User: What surface does this nanobody cover on its target, an anti-sigma regulatory factor (Ser/Thr protein kinase) from Streptomycetaceae?

Target: MNAPAAATTYGTGTMTEQGPELPASIPGLYLRRRPGGFTAHLTASEHSLATVRHLTADVLQFHGADRESTGAAQLVLSELVGNAVRACGTDVPLVVDVYRNRDGITVAVHDPAPDQLPHRTAAGDLAESGRGLVLLDLLAPGWTVDRSPIGKQIRCRLVADTK

Starting nanobody: DVQLVESGGGSVQAGGSLRLSCAASGKTLLSFAVGWFRQAPGKEREGVAAGNFLLGIIYYADSVKGRFTVSLDNAENTVYLQMNSLKPEDTALYYCAASGLGSLFATLDGKADYWGQGTQVTVSS

The two are predicted to dock like this:
């Protein structure tokens, strides 16, 4: 197995989207494109989270996000999935949305626990879940929770990419 | 690990067409960013095309845009490079390369984890 030794640059070129936005799947992941990003259906695991983090990088950079904004999105994604796993366990379905538009980058996670809302302890964030909320307040101030009969969605607009 | 084998190279007259294949074994290419590169004698290797096929995003170098098309056949675990309207300047050794997802842009920079041996394309005037 040989790797060419020469330095390579891709220089000038064009990124395109190809084909219809049919759902794609790999183990633990069902994926659909959306304007500016993707929606992923997954059962949380180390593999599926890592895959979604990697797809986040490719899709956000494709849509013009810089490395700092992309890294912030990946961190927020990890915190939101971690929160969902703490609320629901690892065997439940999650829905992840990641996208970039003129208003910035949005990361959202839906889990099936409508009654387990994010909160701080009365003694001011002594629990580890309180650390996650501090990070969301920092990276996406004004994050929201939308409830439905089948779960809740936590939605984060990142400050790193607000033009 | 994944092993990549290119095929489909050969000689063709200018204006002609060829289709290169990159067959993978070991792991599904759908789980990778996959790219095509080429190197002419005495020149730097250059990226031709690369894609994240789960997301359906594909890069084409300006020198090949509109003439080359990349696609994935997931059932055959093979990536194709369809080359149309070939020019003598397309003469090169063509390589297939792959990296994990999240590495599309690093793959475009030639920092791929897995490389094939290459297949020769020669375009005569």
């Amino acid at each position: 197995m040989n790797a060419p030794a020469a330095a390579t640059t891709y220089g000038t070129g064009t990124m395109t989207e190809q084909g219809p936005e049919l759902p794609a799947s790999i183990p633990g992941l069902y994926l659909r494109r959306r304007p500016g990003g993707f929606t992923a259906h997954l059962t949380a695991s180390e593999h599926s989270l890592a895959t979604v983090r990697h797809l986040t990088a490719d899709v956000l950079q494709f849509h013009g996000a810089d490395r700092e904004s992309t890294g912030a999105a990946q961190l927020v994604l990890s915190e939101l999935v971690g929160n969902a796993v703490r609320a629901c366990g690892t065997d439940v379905p999650l829905v992840v949305d990641v996208y970039r538009n003129r208003d910035g980058i949005t990361v959202a996670v839906h889990d099936p626990a409508p009654d387990q809302l994010p909160h701080r302890t009365a003694a001011g964030d002594l629990a580890e879940s309180g650390r996650g909320l501090v990070l969301l307040d920092l990276l996406a101030p004004g994050w929201t929770v939308d409830r439905s009969p089948i779960g809740k969605q936590i939605r984060c607009r990142l400050v790193a990419d607000t033009k | 690990d994944v092993q990549l084998v290119e095929s489909g190279g050969g000689s063709v007259q200018a204006g002609g067409s060829l289709r290169l294949s990159c067959a993978a074994s070991g792991k599904t290419l759908l789980s990778f960013a996959v790219g095509w590169f080429r190197q002419a004698p005495g020149k730097e290797r250059e990226g031709v095309a690369a894609g994240n096929f789960l997301l359906g995003i594909i890069y084409y170098a300006d020198s090949v845009k509109g003439r080359f098309t990349v696609s994935l056949d997931n059932a055959e675990n093979t990536v194709y490079l369809q080359m149309n309207s070939l020019k003598p300047e397309d003469t090169a050794l063509y390589y297939c390369a792959a990296s994990g997802l999240g590495s599309l842009f690093a793959t475009l920079d030639g920092k791929a984890d897995y490389w094939g041996q290459g297949t020769q394309v020669t375009v005569s005037s």

Advisor: Its CDR2 runs along the target's Thr14 to Gln18 strand and, with CDR3, covers a helix bearing Leu55, Asp58 and Phe62. Framework residues meet the target's N-terminal stretch. Every structure here is computed, and every verdict on binding is a prediction rather than a measurement. Numbering is sequential along each chain, and replacements are always in the binder.

User: The first round is L108F/G110V. What happens?

Advisor: Leu108 rests on target Tyr10, and Gly110 grazes target Thr8. Predicted affinity falls sharply, and no reliable pose emerges. Both replacements add bulk, so crowding is possible.

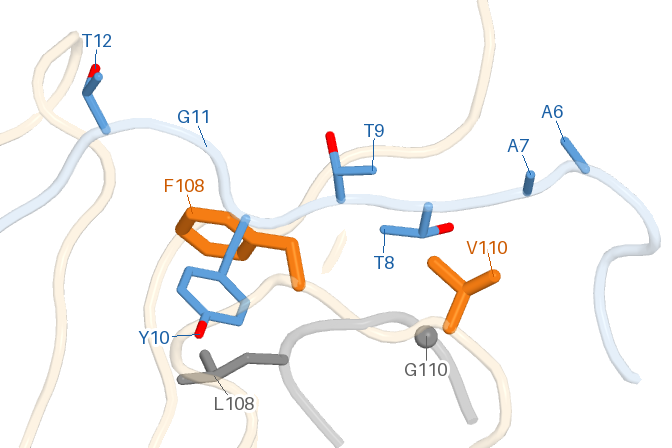
L108F/G110V is overlaid on the earlier pose near target Thr8 and Tyr10, with old side chains gray, new ones orange and target residues blue. Each close-up shows one of several predicted models, with close polar atoms joined by dashes; some don't hold up in repeat predictions, and the text doesn't count them.

User: What about I57F/Y114R?

Advisor: Ile57 lies against target Asp58 and Phe62, while Tyr114 has no steady partner. This variant is predicted to bind much more weakly. Phe57 touches target Glu17, Val59 and Phe62, and Arg114 finds no lasting contact. Binder Leu55 loses target Asp58 and Val59, so the ring may displace its neighbor.

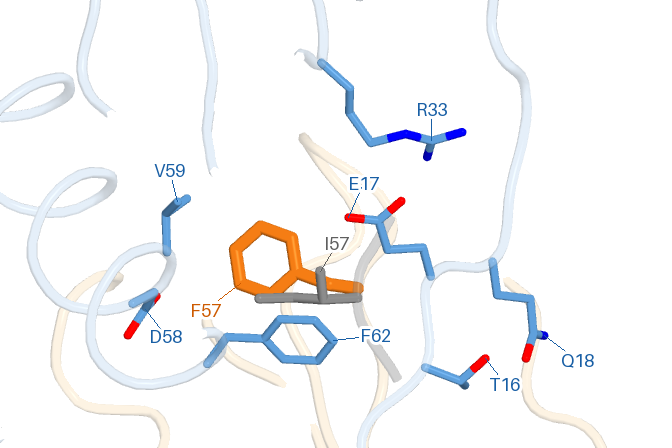
I57F is shown with target Glu17, Val59 and Phe62.

User: And N52D/L55T?

Advisor: Asn52 hydrogen-bonds to target Asp58, and binder Leu55 nestles among target Arg33, Phe38, Leu55, Asp58 and Val59. Predicted affinity decreases greatly. The binder docks differently, with Asp52 forming a salt bridge to target Arg53 and Thr55 touching target Gly71 and Leu75. Charge repulsion from target Asp58 and lost hydrophobic bulk could each disfavor the original site.

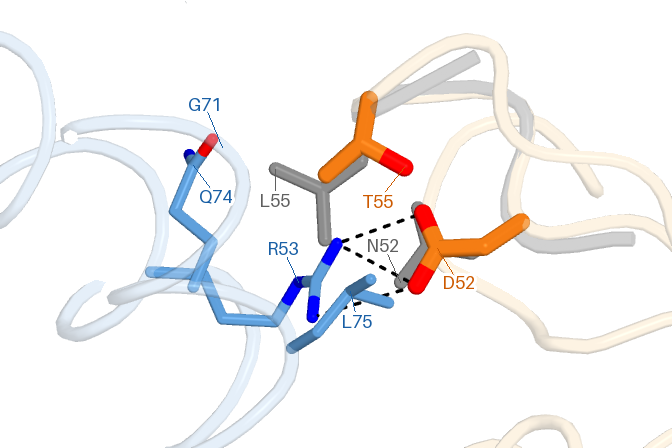
N52D/L55T is shown near target Arg53, Gly71 and Leu75, with the old binder overlaid on the new pose.

User: How does Y59R/F105Y fare?

Advisor: Tyr59 covers target Tyr10, Gly13 and Met15, hydrogen-bonding to the Tyr10 backbone. Phe105 touches target Met15, Gln61 and Phe62. The pair is predicted to bind far worse. In a shifted pose, Arg59 meets only target Phe62, and Tyr105 loses target Met15. Added polarity probably suits this greasy patch poorly.

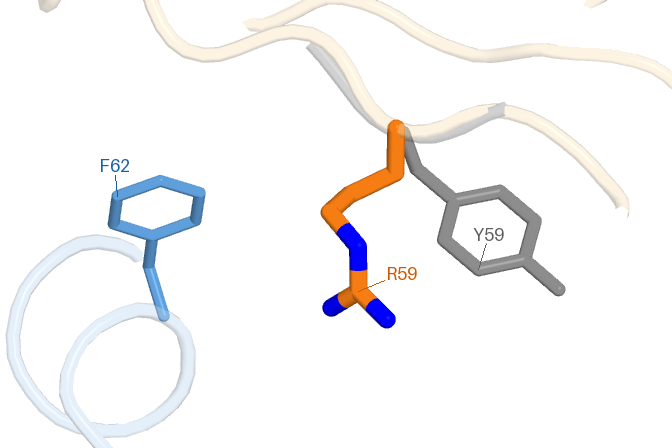
Y59R is shown beside target Phe62, with the old binder overlaid on the new pose.

User: What does G56V/L104R do?

Advisor: Both old residues hydrogen-bond through their backbones, Gly56 to target Gln18 and Leu104 to target Asp58. Predicted affinity falls steeply, leaving no dependable pose. Branched valine may strain the CDR2 turn, or arginine may fit badly against the helix.

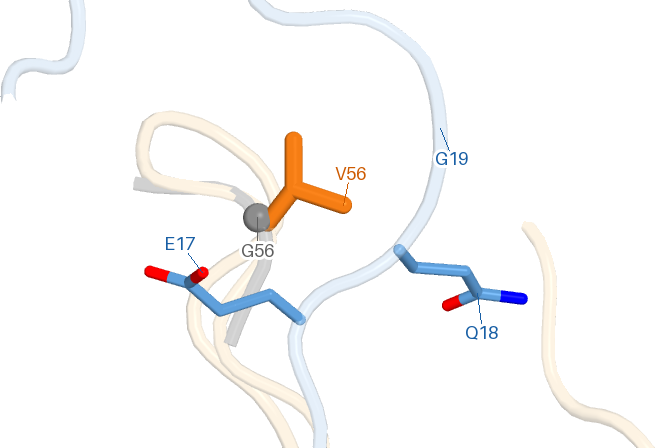
G56V is overlaid on the earlier pose beside target Glu17, Gln18 and Gly19.

User: And I57L/S103G?

Advisor: Ile57 contacts target Asp58 and Phe62, and Ser103 only brushes that aspartate. Predicted affinity rises, making this the current lead. Leu57 adds target Val59, Gly103 still hardly touches, and binder Leu104 settles against target Asp58, although framework contacts with target Pro4 and Thr8 disappear. Leucine's shape may fit the helix better, or glycine may relax CDR3.

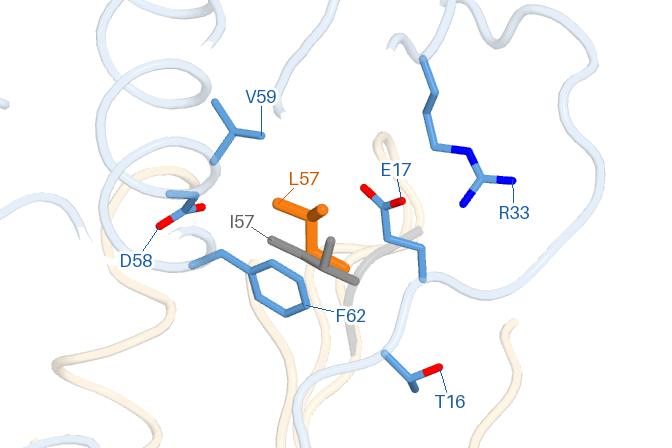
I57L is shown with target Asp58, Val59 and Phe62.

User: What comes of L55W/F105H?

Advisor: In the current lead, binder Leu55 sits among target Leu31, Phe38, Leu55 and Val59, and Phe105 touches target Tyr10, Met15, Gln61 and Phe62. The variant is predicted to bind much worse and has no trustworthy pose. Tryptophan may overfill its pocket, and histidine may be too polar.

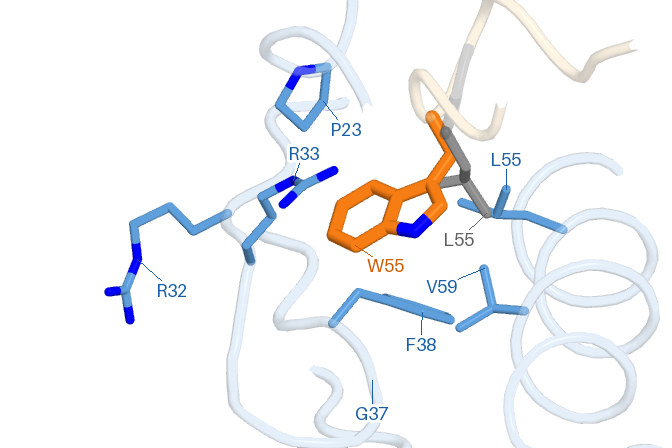
L55W is shown with target Phe38, Leu55 and Val59.

User: How about L57I/F105Y?

Advisor: Leu57 touches target Asp58, Val59 and Phe62, with Phe105 nearby on target Tyr10, Met15, Gln61 and Phe62. There is a large decrease in predicted affinity. The pose shifts: Ile57 trades target Asp58 for Met15, Tyr105 keeps only target Gln61, and binder Tyr60 loses its backbone bond to target Thr14. Tyrosine's hydroxyl may be hard to accommodate, though the reversal at 57 could also contribute.

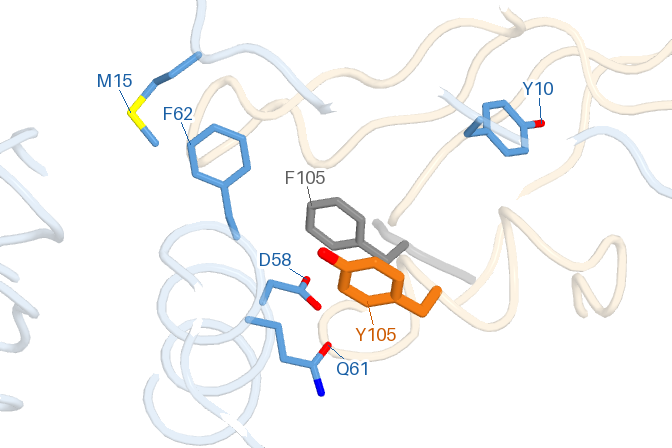
F105Y is shown with target Met15, Gln61 and Phe62.

User: And L101Y/F105Q?

Advisor: Leu101 leans on target Leu55, and Phe105 spans the patch from target Tyr10 to Phe62. Predicted affinity falls a long way. Tyr101 moves to target His54, Gln105 retains only target Tyr10, and binder Gly102 loses its bond to target Asp58. Losing both hydrophobic contacts plausibly loosens CDR3 from the helix.

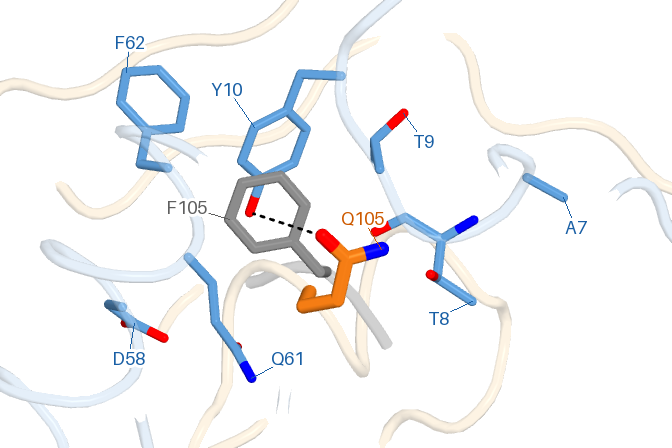
F105Q is shown with target Tyr10, Gln61 and Phe62.

User: What happens with I58D/Y59L?

Advisor: Ile58 pairs its backbone with target Thr16 and rests on Thr16 and Gln18. Tyr59 bonds to the target Thr12 backbone and covers target Gly13 and Met15. Binding is predicted to be far weaker, with no credible pose. Aspartate favors strands poorly, and leucine lacks tyrosine's ring and hydroxyl, so either could upset the pairing.

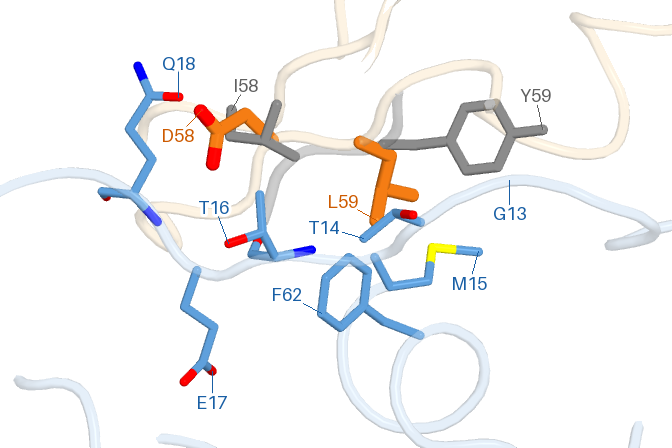
I58D/Y59L is overlaid on the earlier pose along target Gly13 to Gln18.

User: And I58G/Y59G?

Advisor: These are the same residues, lining the target from Thr12 to Gln18. Predicted affinity again decreases sharply, and the pose is uncertain. Glycines can still form backbone bonds, but they probably leave the strand too flexible and bare.

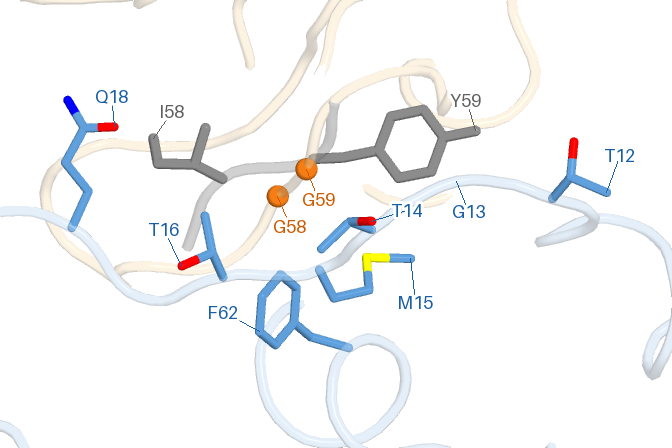
I58G/Y59G is overlaid on the earlier pose near target Met15, Thr16 and Gln18.

User: What about G56N/I58A?

Advisor: Gly56 and Ile58 pair with the backbones of target Gln18 and Thr16, and Ile58 packs against both. This design is predicted to bind more weakly. Both backbone bonds survive, and Asn56 adds one to the target Pro20 backbone. However, Ala58 no longer packs on target Thr16, and binder Leu57 loses target Asp58. The lost packing may outweigh the new bond.

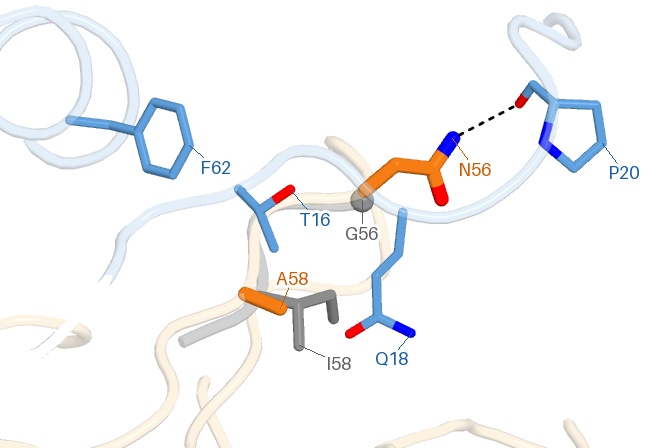
G56N/I58A is shown with target Thr16, Gln18 and Pro20.

User: How does I58T/F105K do?

Advisor: Ile58 covers target Thr16 and Gln18, and Phe105 lies by target Met15 and Phe62. Predicted affinity falls heavily, and no convincing pose remains. Threonine keeps the branching but is less hydrophobic, while lysine may put a charge where little can balance it.

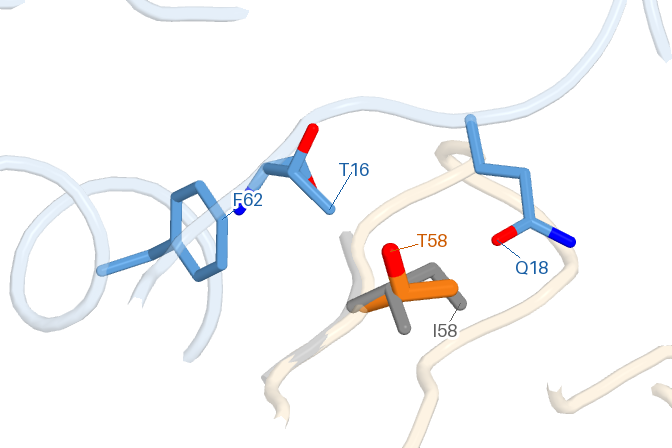
I58T is overlaid on the earlier pose near target Thr16, Gln18 and Phe62.

User: And L54Q/L104F?

Advisor: Leu54 touches target Ile26, Leu31 and Leu55, while Leu104 both packs against and bonds to target Asp58. The result is predicted to bind far more weakly. Gln54 loses target Leu55, and Phe104 keeps Asp58 while adding target Met15. Burying a polar amide may be costly, but these small contact changes hardly explain so large a decline.

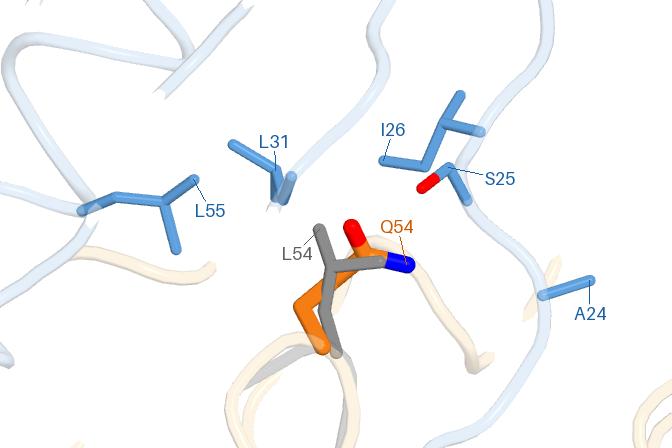
L54Q is shown with target Ile26, Leu31 and Leu55.

User: What does L57I/G102D give?

Advisor: Leu57 sits on target Asp58, Val59 and Phe62, and the Gly102 backbone bonds to that same aspartate. Predicted affinity decreases steeply, without a reliable pose. Asp102 would probably repel target Asp58, and isoleucine may fit less well than leucine.

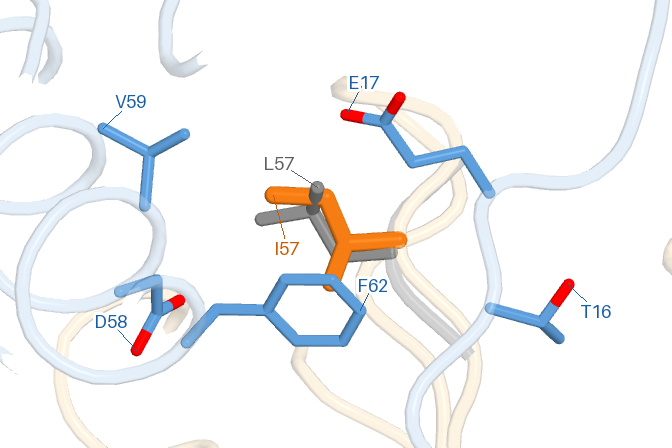
L57I is overlaid on the earlier pose near target Asp58, Val59 and Phe62.

User: How about L30K/F105M?

Advisor: Leu30 rests on target Ile26, and Phe105 contacts target Tyr10, Met15, Gln61 and Phe62. This pair is predicted to bind more tightly and becomes the current lead. Lys30 hydrogen-bonds to the target Ser25 backbone, and Met105 keeps target Met15 and Gln61. Binder Leu104 now reaches target Phe62, and Leu57 reaches target Glu17. Flexible, nonpolar methionine may let its neighbors settle, though lysine could share the credit.

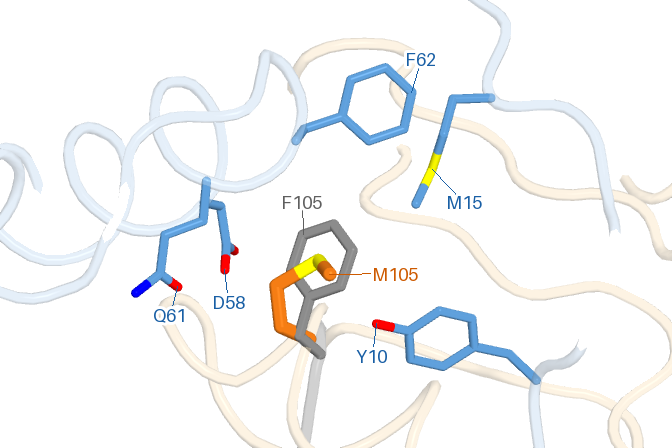
F105M is shown with target Met15, Gln61 and Phe62.

User: And G103N/L108I?

Advisor: Gly103 now bonds through its backbone to target Asp58, and Leu108 skims target Met15. Predicted affinity increases, so this becomes the current lead. Asn103 preserves the backbone bond, and Ile108 packs properly on target Met15. That closer fit may explain the gain, although neither replacement is seen alone.

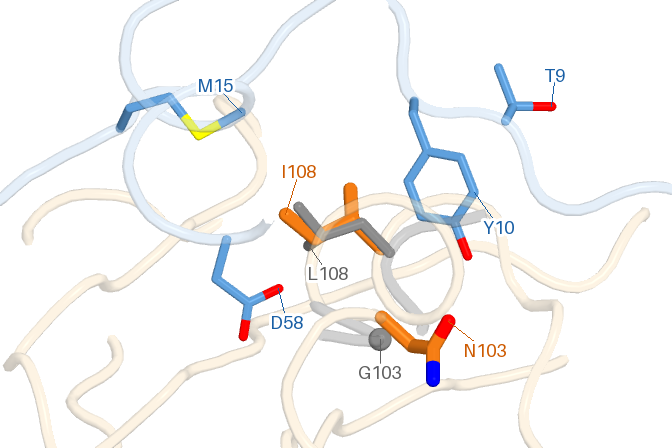
G103N/L108I is shown with target Tyr10, Met15 and Asp58.

User: What happens with L101G/L104I?

Advisor: Leu101 covers target Leu55, while Leu104 touches target Asp58 and Phe62 and donates a backbone bond to Asp58. The variant is predicted to bind much worse, with no well-defined pose. Glycine removes a hydrophobic contact, and isoleucine's branching near the backbone may distort the loop.

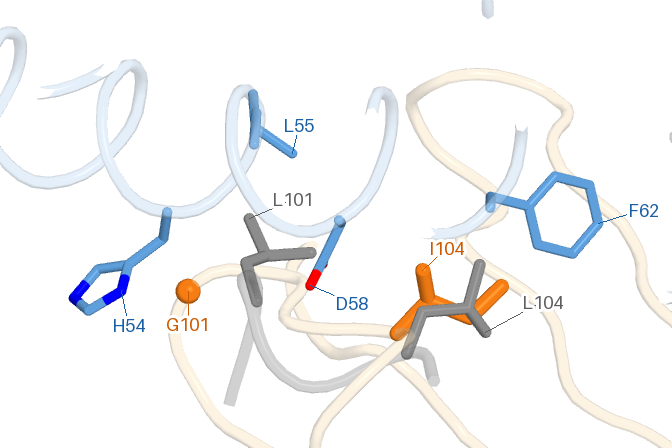
L101G/L104I is shown with target Leu55, Asp58 and Phe62.

User: Which design is best overall, and what does this target want?

Advisor: The best carries L30K/I57L/S103N/F105M/L108I. It is predicted to bind far more tightly than the start, with a confidently modelled interface.

Final sequence: DVQLVESGGGSVQAGGSLRLSCAASGKTLKSFAVGWFRQAPGKEREGVAAGNFLLGLIYYADSVKGRFTVSLDNAENTVYLQMNSLKPEDTALYYCAASGLGNLMATIDGKADYWGQGTQVTVSS

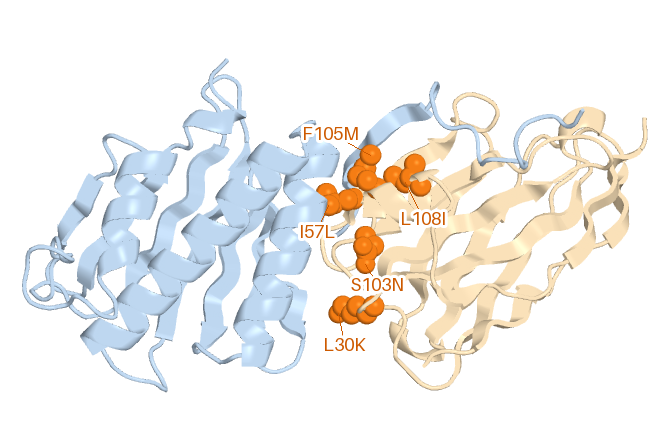
The final complex has the target in pale blue, the binder in pale orange and the side chains that differ from the start as orange spheres.

Since replacements come in pairs, single-position preferences are inferences. The predictions favor backbone pairing of binder Gly56, Ile58, Tyr60 and Asp62 with target Gln18, Thr16, Thr14 and Thr12, supported by hydrophobic bulk at binder position 58 and tyrosine at 59. They favor surrounding target Asp58 with hydrogen bonds from binder Asn52 and the backbone of 102 to 104.

Leucines at binder positions 54, 55, 57, 101 and 104 suit the hydrophobic surface around target Leu55, Val59 and Phe62, while binder Met105 and Ile108 cover target Met15. The predictions argue against acidic side chains near target Asp58, large rings at binder 55 or 57, polar groups at 54 or 105, and small or polar residues at 58 and 59.